# Nanobody designs against phosphoribosylglycinamide formyltransferase

Target, phosphoribosylglycinamide formyltransferase from Gammaproteobacteria: MAFEIVVLVSGFGSNLQALIDAAKAHPDQYRIKAVICNRPQAYALERARQANIPYFTICAAAGQTRESYDQQLNQQLETLQPDLIVMAGFMRILSAGFTEKWQHKLINIHPSLLPKYPGLNTHQRALDARDAIHGISIHYVNAEVDGGPVIAQAQLEIKSQDSAETLAQRIHELEHQLLPAVVLAIATKKIHYNLAHHQVTFLGDEIQAPLSLENLYRAKSTD

Starting nanobody, numbered sequentially along the chain: QVQLVESGGGLVQAGGSLRLSCAASGRTSSIYEMGWFRQAPGKEREFVAAIEWEGGFTYYADSVKGRFTISRDNAKNTVYLQMNSLKPEDTAVYYCAADVIREDDPGYDLLSYWGQGTQVTVSS

Computed backbone of the complex, before any changes:
Amino acid sequence: MAFEIVVLVSGFGSNLQALIDAAKAHPDQYRIKAVICNRPQAYALERARQANIPYFTICAAAGQTRESYDQQLNQQLETLQPDLIVMAGFMRILSAGFTEKWQHKLINIHPSLLPKYPGLNTHQRALDARDAIHGISIHYVNAEVDGGPVIAQAQLEIKSQDSAETLAQRIHELEHQLLPAVVLAIATKKIHYNLAHHQVTFLGDEIQAPLSLENLYRAKSTD
Amino acid sequence: QVQLVESGGGLVQAGGSLRLSCAASGRTSSIYEMGWFRQAPGKEREFVAAIEWEGGFTYYADSVKGRFTISRDNAKNTVYLQMNSLKPEDTAVYYCAADVIREDDPGYDLLSYWGQGTQVTVSS
Repeated sequence: MAFEIVVLVSGFGSNLQALIDAAKAHPDQYRIKAVICNRPQAYALERARQANIPYFTICAAAGQTRESYDQQLNQQLETLQPDLIVMAGFMRILSAGFTEKWQHKLINIHPSLLPKYPGLNTHQRALDARDAIHGISIHYVNAEVDGGPVIAQAQLEIKSQDSAETLAQRIHELEHQLLPAVVLAIATKKIHYNLAHHQVTFLGDEIQAPLSLENLYRAKSTD
Repeated sequence: QVQLVESGGGLVQAGGSLRLSCAASGRTSSIYEMGWFRQAPGKEREFVAAIEWEGGFTYYADSVKGRFTISRDNAKNTVYLQMNSLKPEDTAVYYCAADVIREDDPGYDLLSYWGQGTQVTVSS
């Protein structure tokens, strides 16, 4: 049986498209079982439709509590029974109950070199701090905002002429490489999360630093 | 609170052009995305175009790709919709929408705000 993922999105969905493209290129490695969006009109839904992937919208009602919304999301996920849940531009902080239930198979992509810049506006924050490098992190999700164990990172040099917009565009290019590589490595059991010990392992060994694209590509070639 | 004011609608012949503007005011520092929807008589409201605020990424409904261009002026918190090669089927009320991050809620949920709409009529 193919490894099945569910992707959570809120907006443009460029990372979803990268996962769709990788699934087409590696159809025996994983498939996207469904896309769930918390906005009814997000472009990511059109990407799912064009790829013939089932999609669901679960939008918060006015005044709905986080816990009540997350129960709706949980009910959909229990029906789908995914092997992995990928938050790819999902603009919502999930409740502690939800994350505790799913944290063994819930990952997020975040546009910073965590632990730097949890939360929003990471590109401008890196520019304001005059950082020399910026990047992305993929991590397992726990109850803290952007606080779970980091799996992998990719970085780039900040250029003197970068604005938040140009930096975001260059970061998106890295995201589109790193996220499919991590999902493929999880789907082929090269990455494993030992929740009881809060350990990420790669090829059977606890990682001592976030994995790089080079680590992931080298492992892919030993299949 | 965010308020949206559209302008630039009107009557135009097929093949012509119009430029819509939407100015956002109020608590605009948390804008995540702005865009345009339209609703023709007897039809459901449909997506037209949007621009993601941080990265400047634009996206369009298939029916308008190549003819419409969305752009923004961050200093003015304004988005524009340049509509070229207009067709009678583009006739609709055009609504500006903004998605705003709820900074006063630890959930960081998005709230949608809508303008009053501006009529675009394309005559054959």

All structures and binding outcomes here are computed predictions, not measurements.

## G56P and F57L

In CDR2 of the starting nanobody, the first parent, G56 grazes target E165 and F57 rests against target F12, Q169 and H172. With both mutated, predicted affinity is about unchanged, and the parent stays. The pose shifts: P56 meets target A164 and E165, and L57 meets A168 and H172, while binder G55 loses its hydrogen bond to target Q169. Gains and losses seem to cancel.

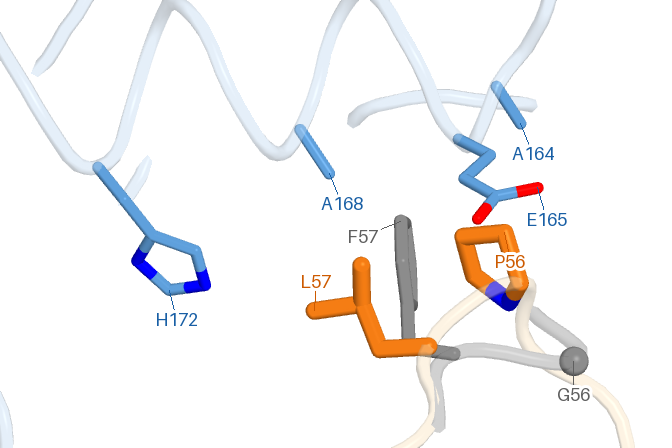
G56P and F57L near target A164, E165, A168 and H172, with old side chains gray, new ones orange and target residues blue. Only one of the repeated predictions is pictured each time, with dashes for its possible hydrogen bonds; the discussion ignores those that don't recur across predictions.

## Y32E and Y59W

Y32 in CDR1 lies against target M91, and Y59 in CDR2 against target F12 and Y43. The design is less likely to bind, by the model, and is dropped. It has no reliable pose. Charge beside methionine or an oversized ring between aromatics could be responsible.

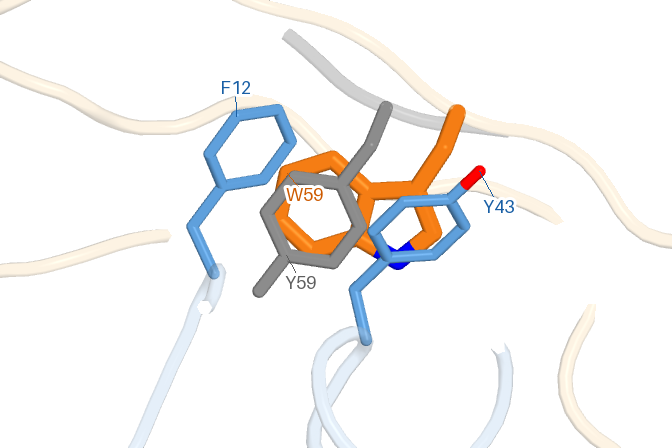
Y59W with target F12 and Y43.

## G56D and L110F

G56 sits at the edge of target E165, while L110 in CDR3 contacts target R39 and M91. These mutations are predicted to impair binding, so the parent is kept. The model cannot place the binder confidently; either larger side chain might crowd the interface.

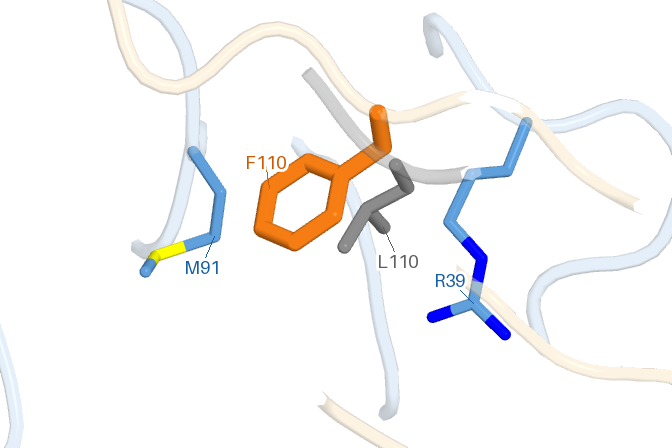
L110F with target R39 and M91.

## Y32I and G107Q

Y32 touches target M91, and G107 in CDR3 shares a backbone hydrogen bond with target I93. Predicted binding stays about level, and neither mutation is kept. I32 only brushes M91, Q107 brushes target Q64 and R66, and binder L110 loses M91. The contacts do not explain why these losses cost so little.

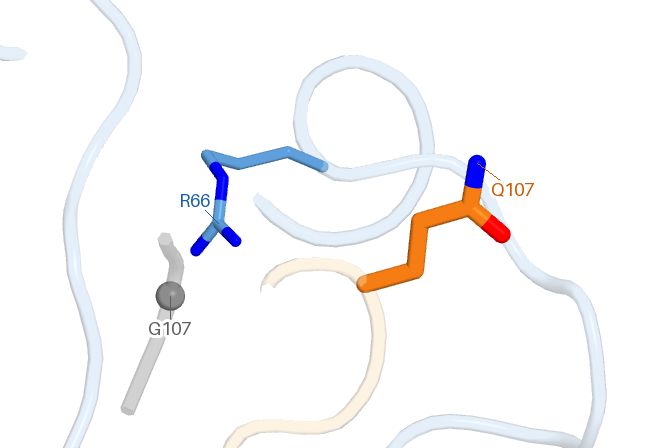
G107Q near target R66.

## F57D and Y59N

Both CDR2 rings touch target F12, with F57 also reaching Q169 and H172, and Y59 reaching Y43. The variant is expected to be a weaker binder and is set aside. No dependable pose emerges. Short polar side chains probably cannot cover this largely aromatic surface.

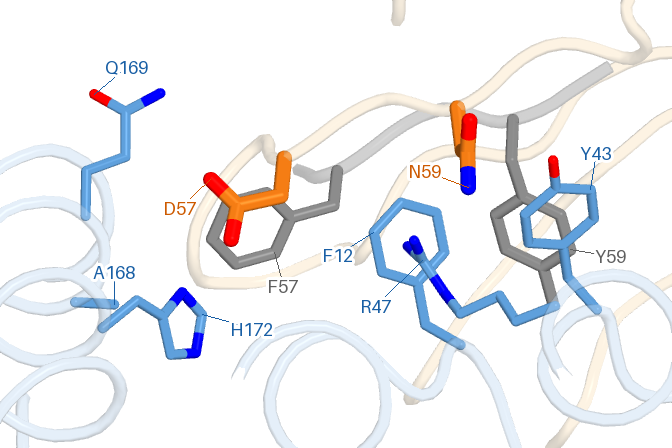
F57D and Y59N with target F12, Y43, R47, A168, Q169 and H172.

## E54W and G55F

In CDR2, E54 leans on target H123 and G55 makes a backbone hydrogen bond to target Q169. Predicted affinity is much lower, and the parent stands. The pose is uncertain, but adjacent bulky rings may not fit against these target helices.

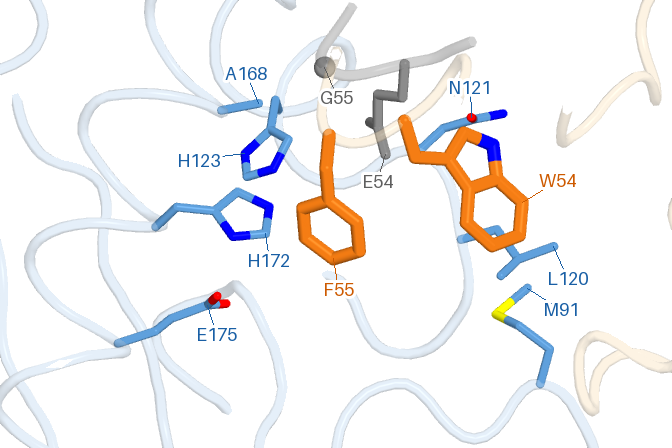
E54W and G55F near target M91, L120, H123, A168 and H172.

## G55R and F57A

G55 hydrogen-bonds to target Q169, and F57 covers target F12, Q169 and H172. By the model, this design is less likely to bind, and it is discarded. R55 lies against target E165, but A57 makes no lasting contact. Binder R72 loses its salt bridge to E165, and binder I101 leaves target L120. Removing the ring and lengthening residue 55 may both contribute.

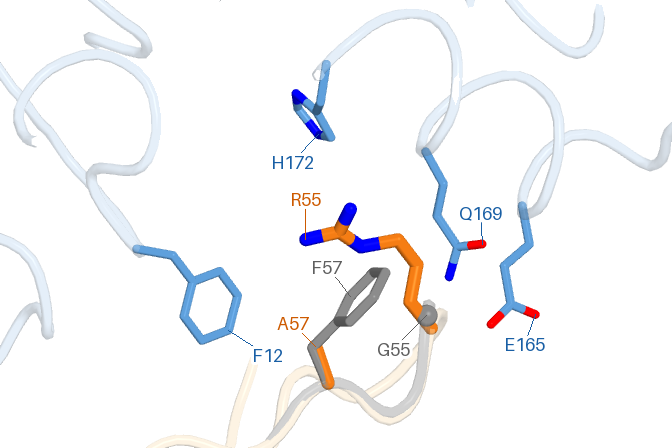
G55R and F57A with target F12, E165, Q169 and H172.

## Y108A and D109V

In CDR3, Y108 lies against target I93 and L120, and D109 forms a salt bridge with target R92. The pair is predicted to impair binding severely and is not kept. The binder finds no convincing pose, plausibly because it gives up hydrophobic packing and a charge pair together.

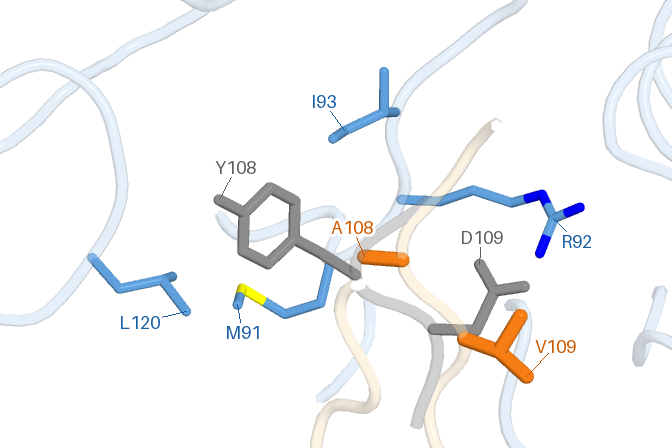
Y108A and D109V with target M91, R92, I93 and L120.

## P106E and Y108E

P106 in CDR3 skims target R66 and I93, while Y108 contacts target I93 and L120. Predicted affinity is lower, leaving the parent in place. There is no trustworthy pose to inspect, though glutamate at 108 seems a poor match for those nonpolar side chains.

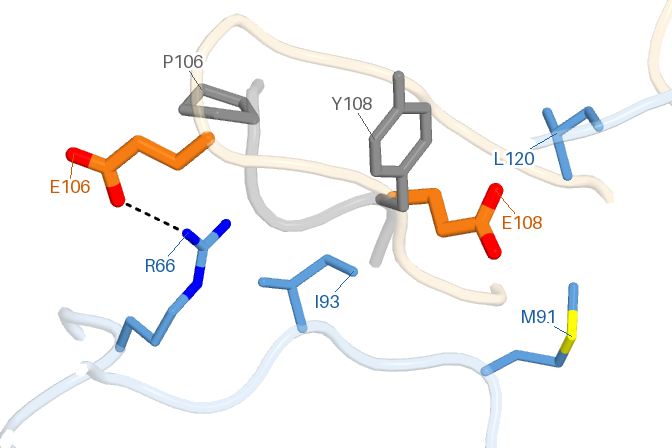
P106E and Y108E with target R66, M91, I93 and L120.

## D105E and P106E

D105 in CDR3 forms a salt bridge with target R66, which P106 hardly reaches. This design is expected to be a stronger binder and becomes the parent. E105 has no stable contact, but E106 lies along R66, adding a salt bridge and a backbone hydrogen bond. Binder D104 also pairs with R66, and binder Y108 gains packing on target M91 and a backbone hydrogen bond with I93.

The acidic loop appears better arranged around the arginine. Since P106E is tolerated here, Y108E is the likelier culprit in the previous design.

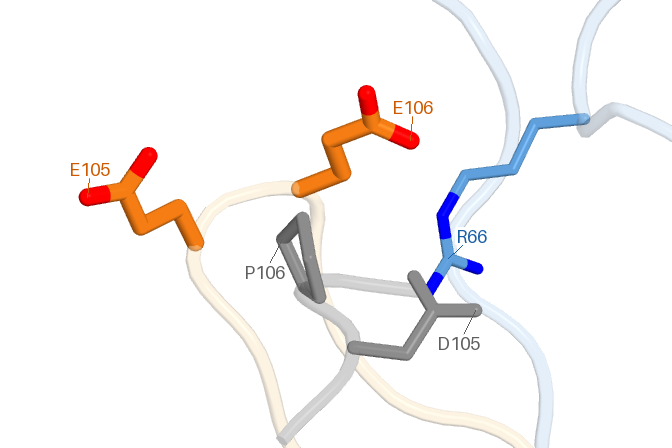
D105E and P106E with target R66.

## Y32L and G55N

In the new parent, Y32 still touches target M91 and G55 still hydrogen-bonds to target Q169. The variant is far less likely to bind, by the model, and is dropped. Its pose is unresolved. Asparagine may be too large at 55, but its effect cannot be separated from that of Y32L.

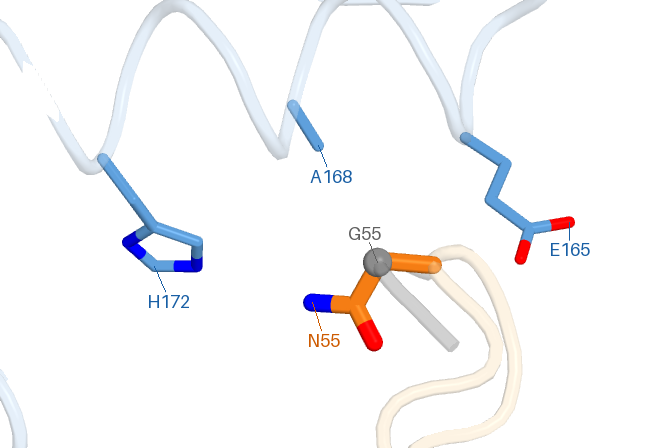
G55N near target E165, A168 and H172.

## G56R and L110Y

G56 is just within reach of target E165, and L110 sits against target R39 and M91. Predicted affinity falls sharply, so the parent remains. No clear pose is found. Opposite charges at 56 have now both fared poorly, each alongside a ring at 110, which points to crowding more than charge.

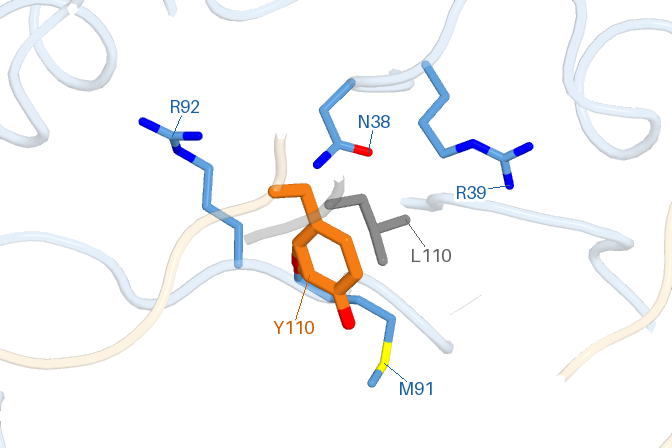
L110Y with target N38, R39, M91 and R92.

## Y108H and L110V

Y108 contacts target M91, I93 and L120, with backbone hydrogen bonds to R66 and I93. L110 touches target R39 and M91. The design is expected to be a much weaker binder and is discarded. It lacks a reliable pose. Both replacements are smaller and histidine is more polar, so hydrophobic packing around M91 probably suffers.

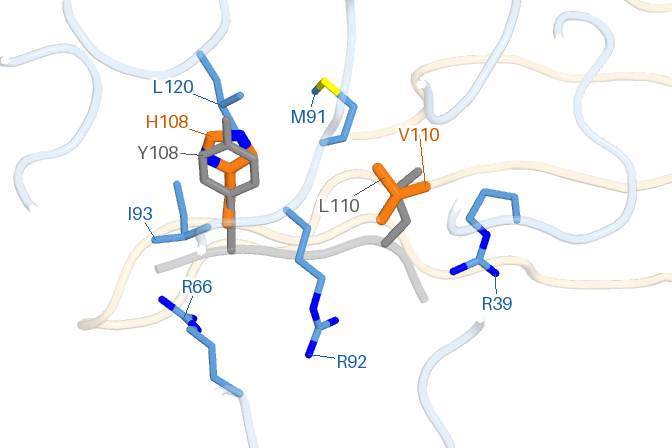
Y108H and L110V with target R39, R66, M91, R92, I93 and L120.

## G55A and D99T

G55 hydrogen-bonds to target Q169, while D99 in CDR3 lies against target R39 and forms a salt bridge with it. The mutations are predicted to improve binding greatly, and both pass into the next parent. A55 keeps the hydrogen bond and adds packing on target A168 and Q169. T99 stays against R39, with a hydrogen bond replacing the salt bridge. Binder E103 gains target L120, and binder Y108 gains R92 while losing its backbone bond with I93.

A methyl group at 55 may fill a gap too small for the larger residues tried, though neither mutation is tested alone.

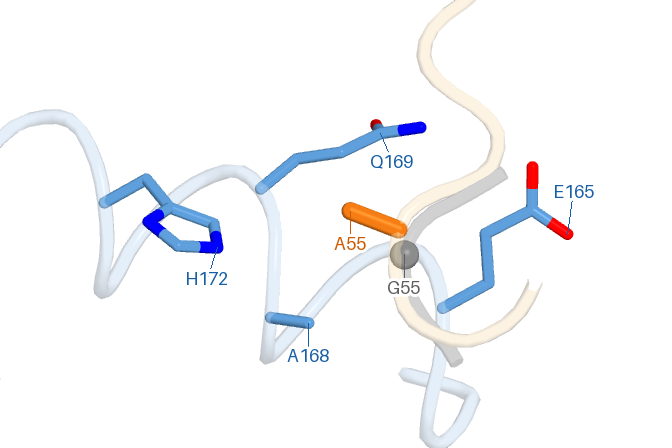
G55A with target E165, A168, Q169 and H172.

## G107H and S112D

In CDR3, G107 now only grazes target R66 and I93, and S112 has no persistent target contact. Predicted affinity is higher, making this design the parent. H107 merely brushes I93, whereas D112 forms a salt bridge with target R39. Binder Y32 and Y108 gain hydrogen bonds to the backbones of target F12 and R92, respectively, and binder L110 reaches target S10. The new charge pair is a plausible cause, but it is not isolated from G107H.

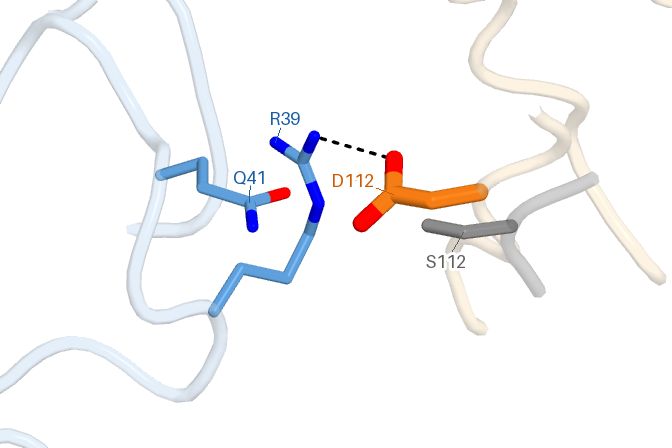
S112D with target R39 and Q41.

## Y32L and L110H

Y32 now rests on target G11 and hydrogen-bonds to the backbone of target F12. L110 contacts target S10, R39 and M91. The model makes this design much less likely to bind, and the parent is retained. L32 only skims M91, and H110 lies against target N38 and R39, away from S10 and M91. Binder F47 loses target Y43, and binder Y108 loses its backbone bond with target R92. Leucine cannot supply tyrosine's hydroxyl, and histidine probably suits M91 poorly.

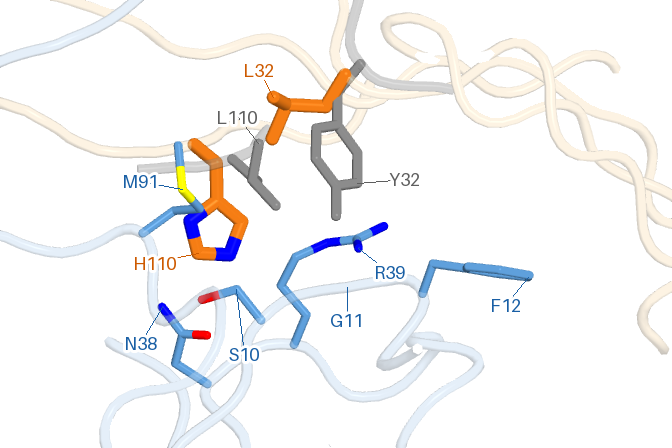
Y32L and L110H with target S10, G11, F12, N38, R39 and M91.

## Final design and target preferences

The best design carries G55A, D99T, D105E, P106E, G107H and S112D. It has a confidently modelled interface and is expected to be a far stronger binder than the starting nanobody.

Final sequence: QVQLVESGGGLVQAGGSLRLSCAASGRTSSIYEMGWFRQAPGKEREFVAAIEWEAGFTYYADSVKGRFTISRDNAKNTVYLQMNSLKPEDTAVYYCAATVIREDEEHYDLLDYWGQGTQVTVSS

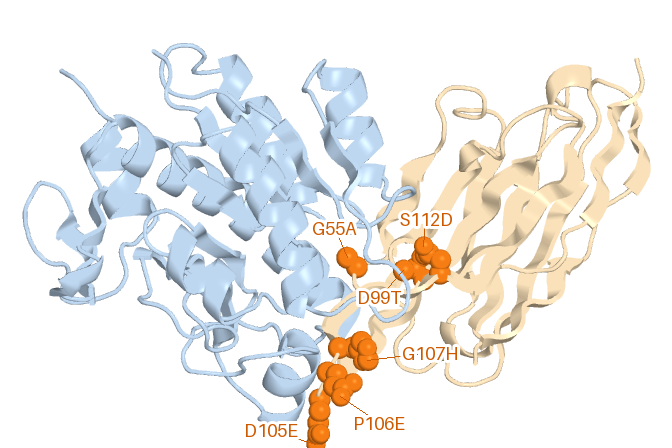
The final complex, with the target pale blue, the binder pale orange and side chains that differ from the start as orange spheres.

The predictions favor tyrosine at binder 108 against target M91, R92, I93 and L120, with leucine at 110 against S10, R39 and M91. They also favor keeping binder F57 and Y59 over target F12, and binder Y32 beside its backbone, although L57 and I32 are tolerated in early designs.

Target R39 appears best served by threonine at binder 99 and aspartate at 112. Acids at binder 104 and 106 pair with target R66 when E106 is introduced, though those bridges are not evident in the final model. Alanine suits binder 55, against target A168 and Q169.

Because all mutations come in pairs, individual effects remain inferences. The predictions argue against anything larger than alanine at binder 55, small or charged residues at 57, and replacing Y59, Y108 or L110.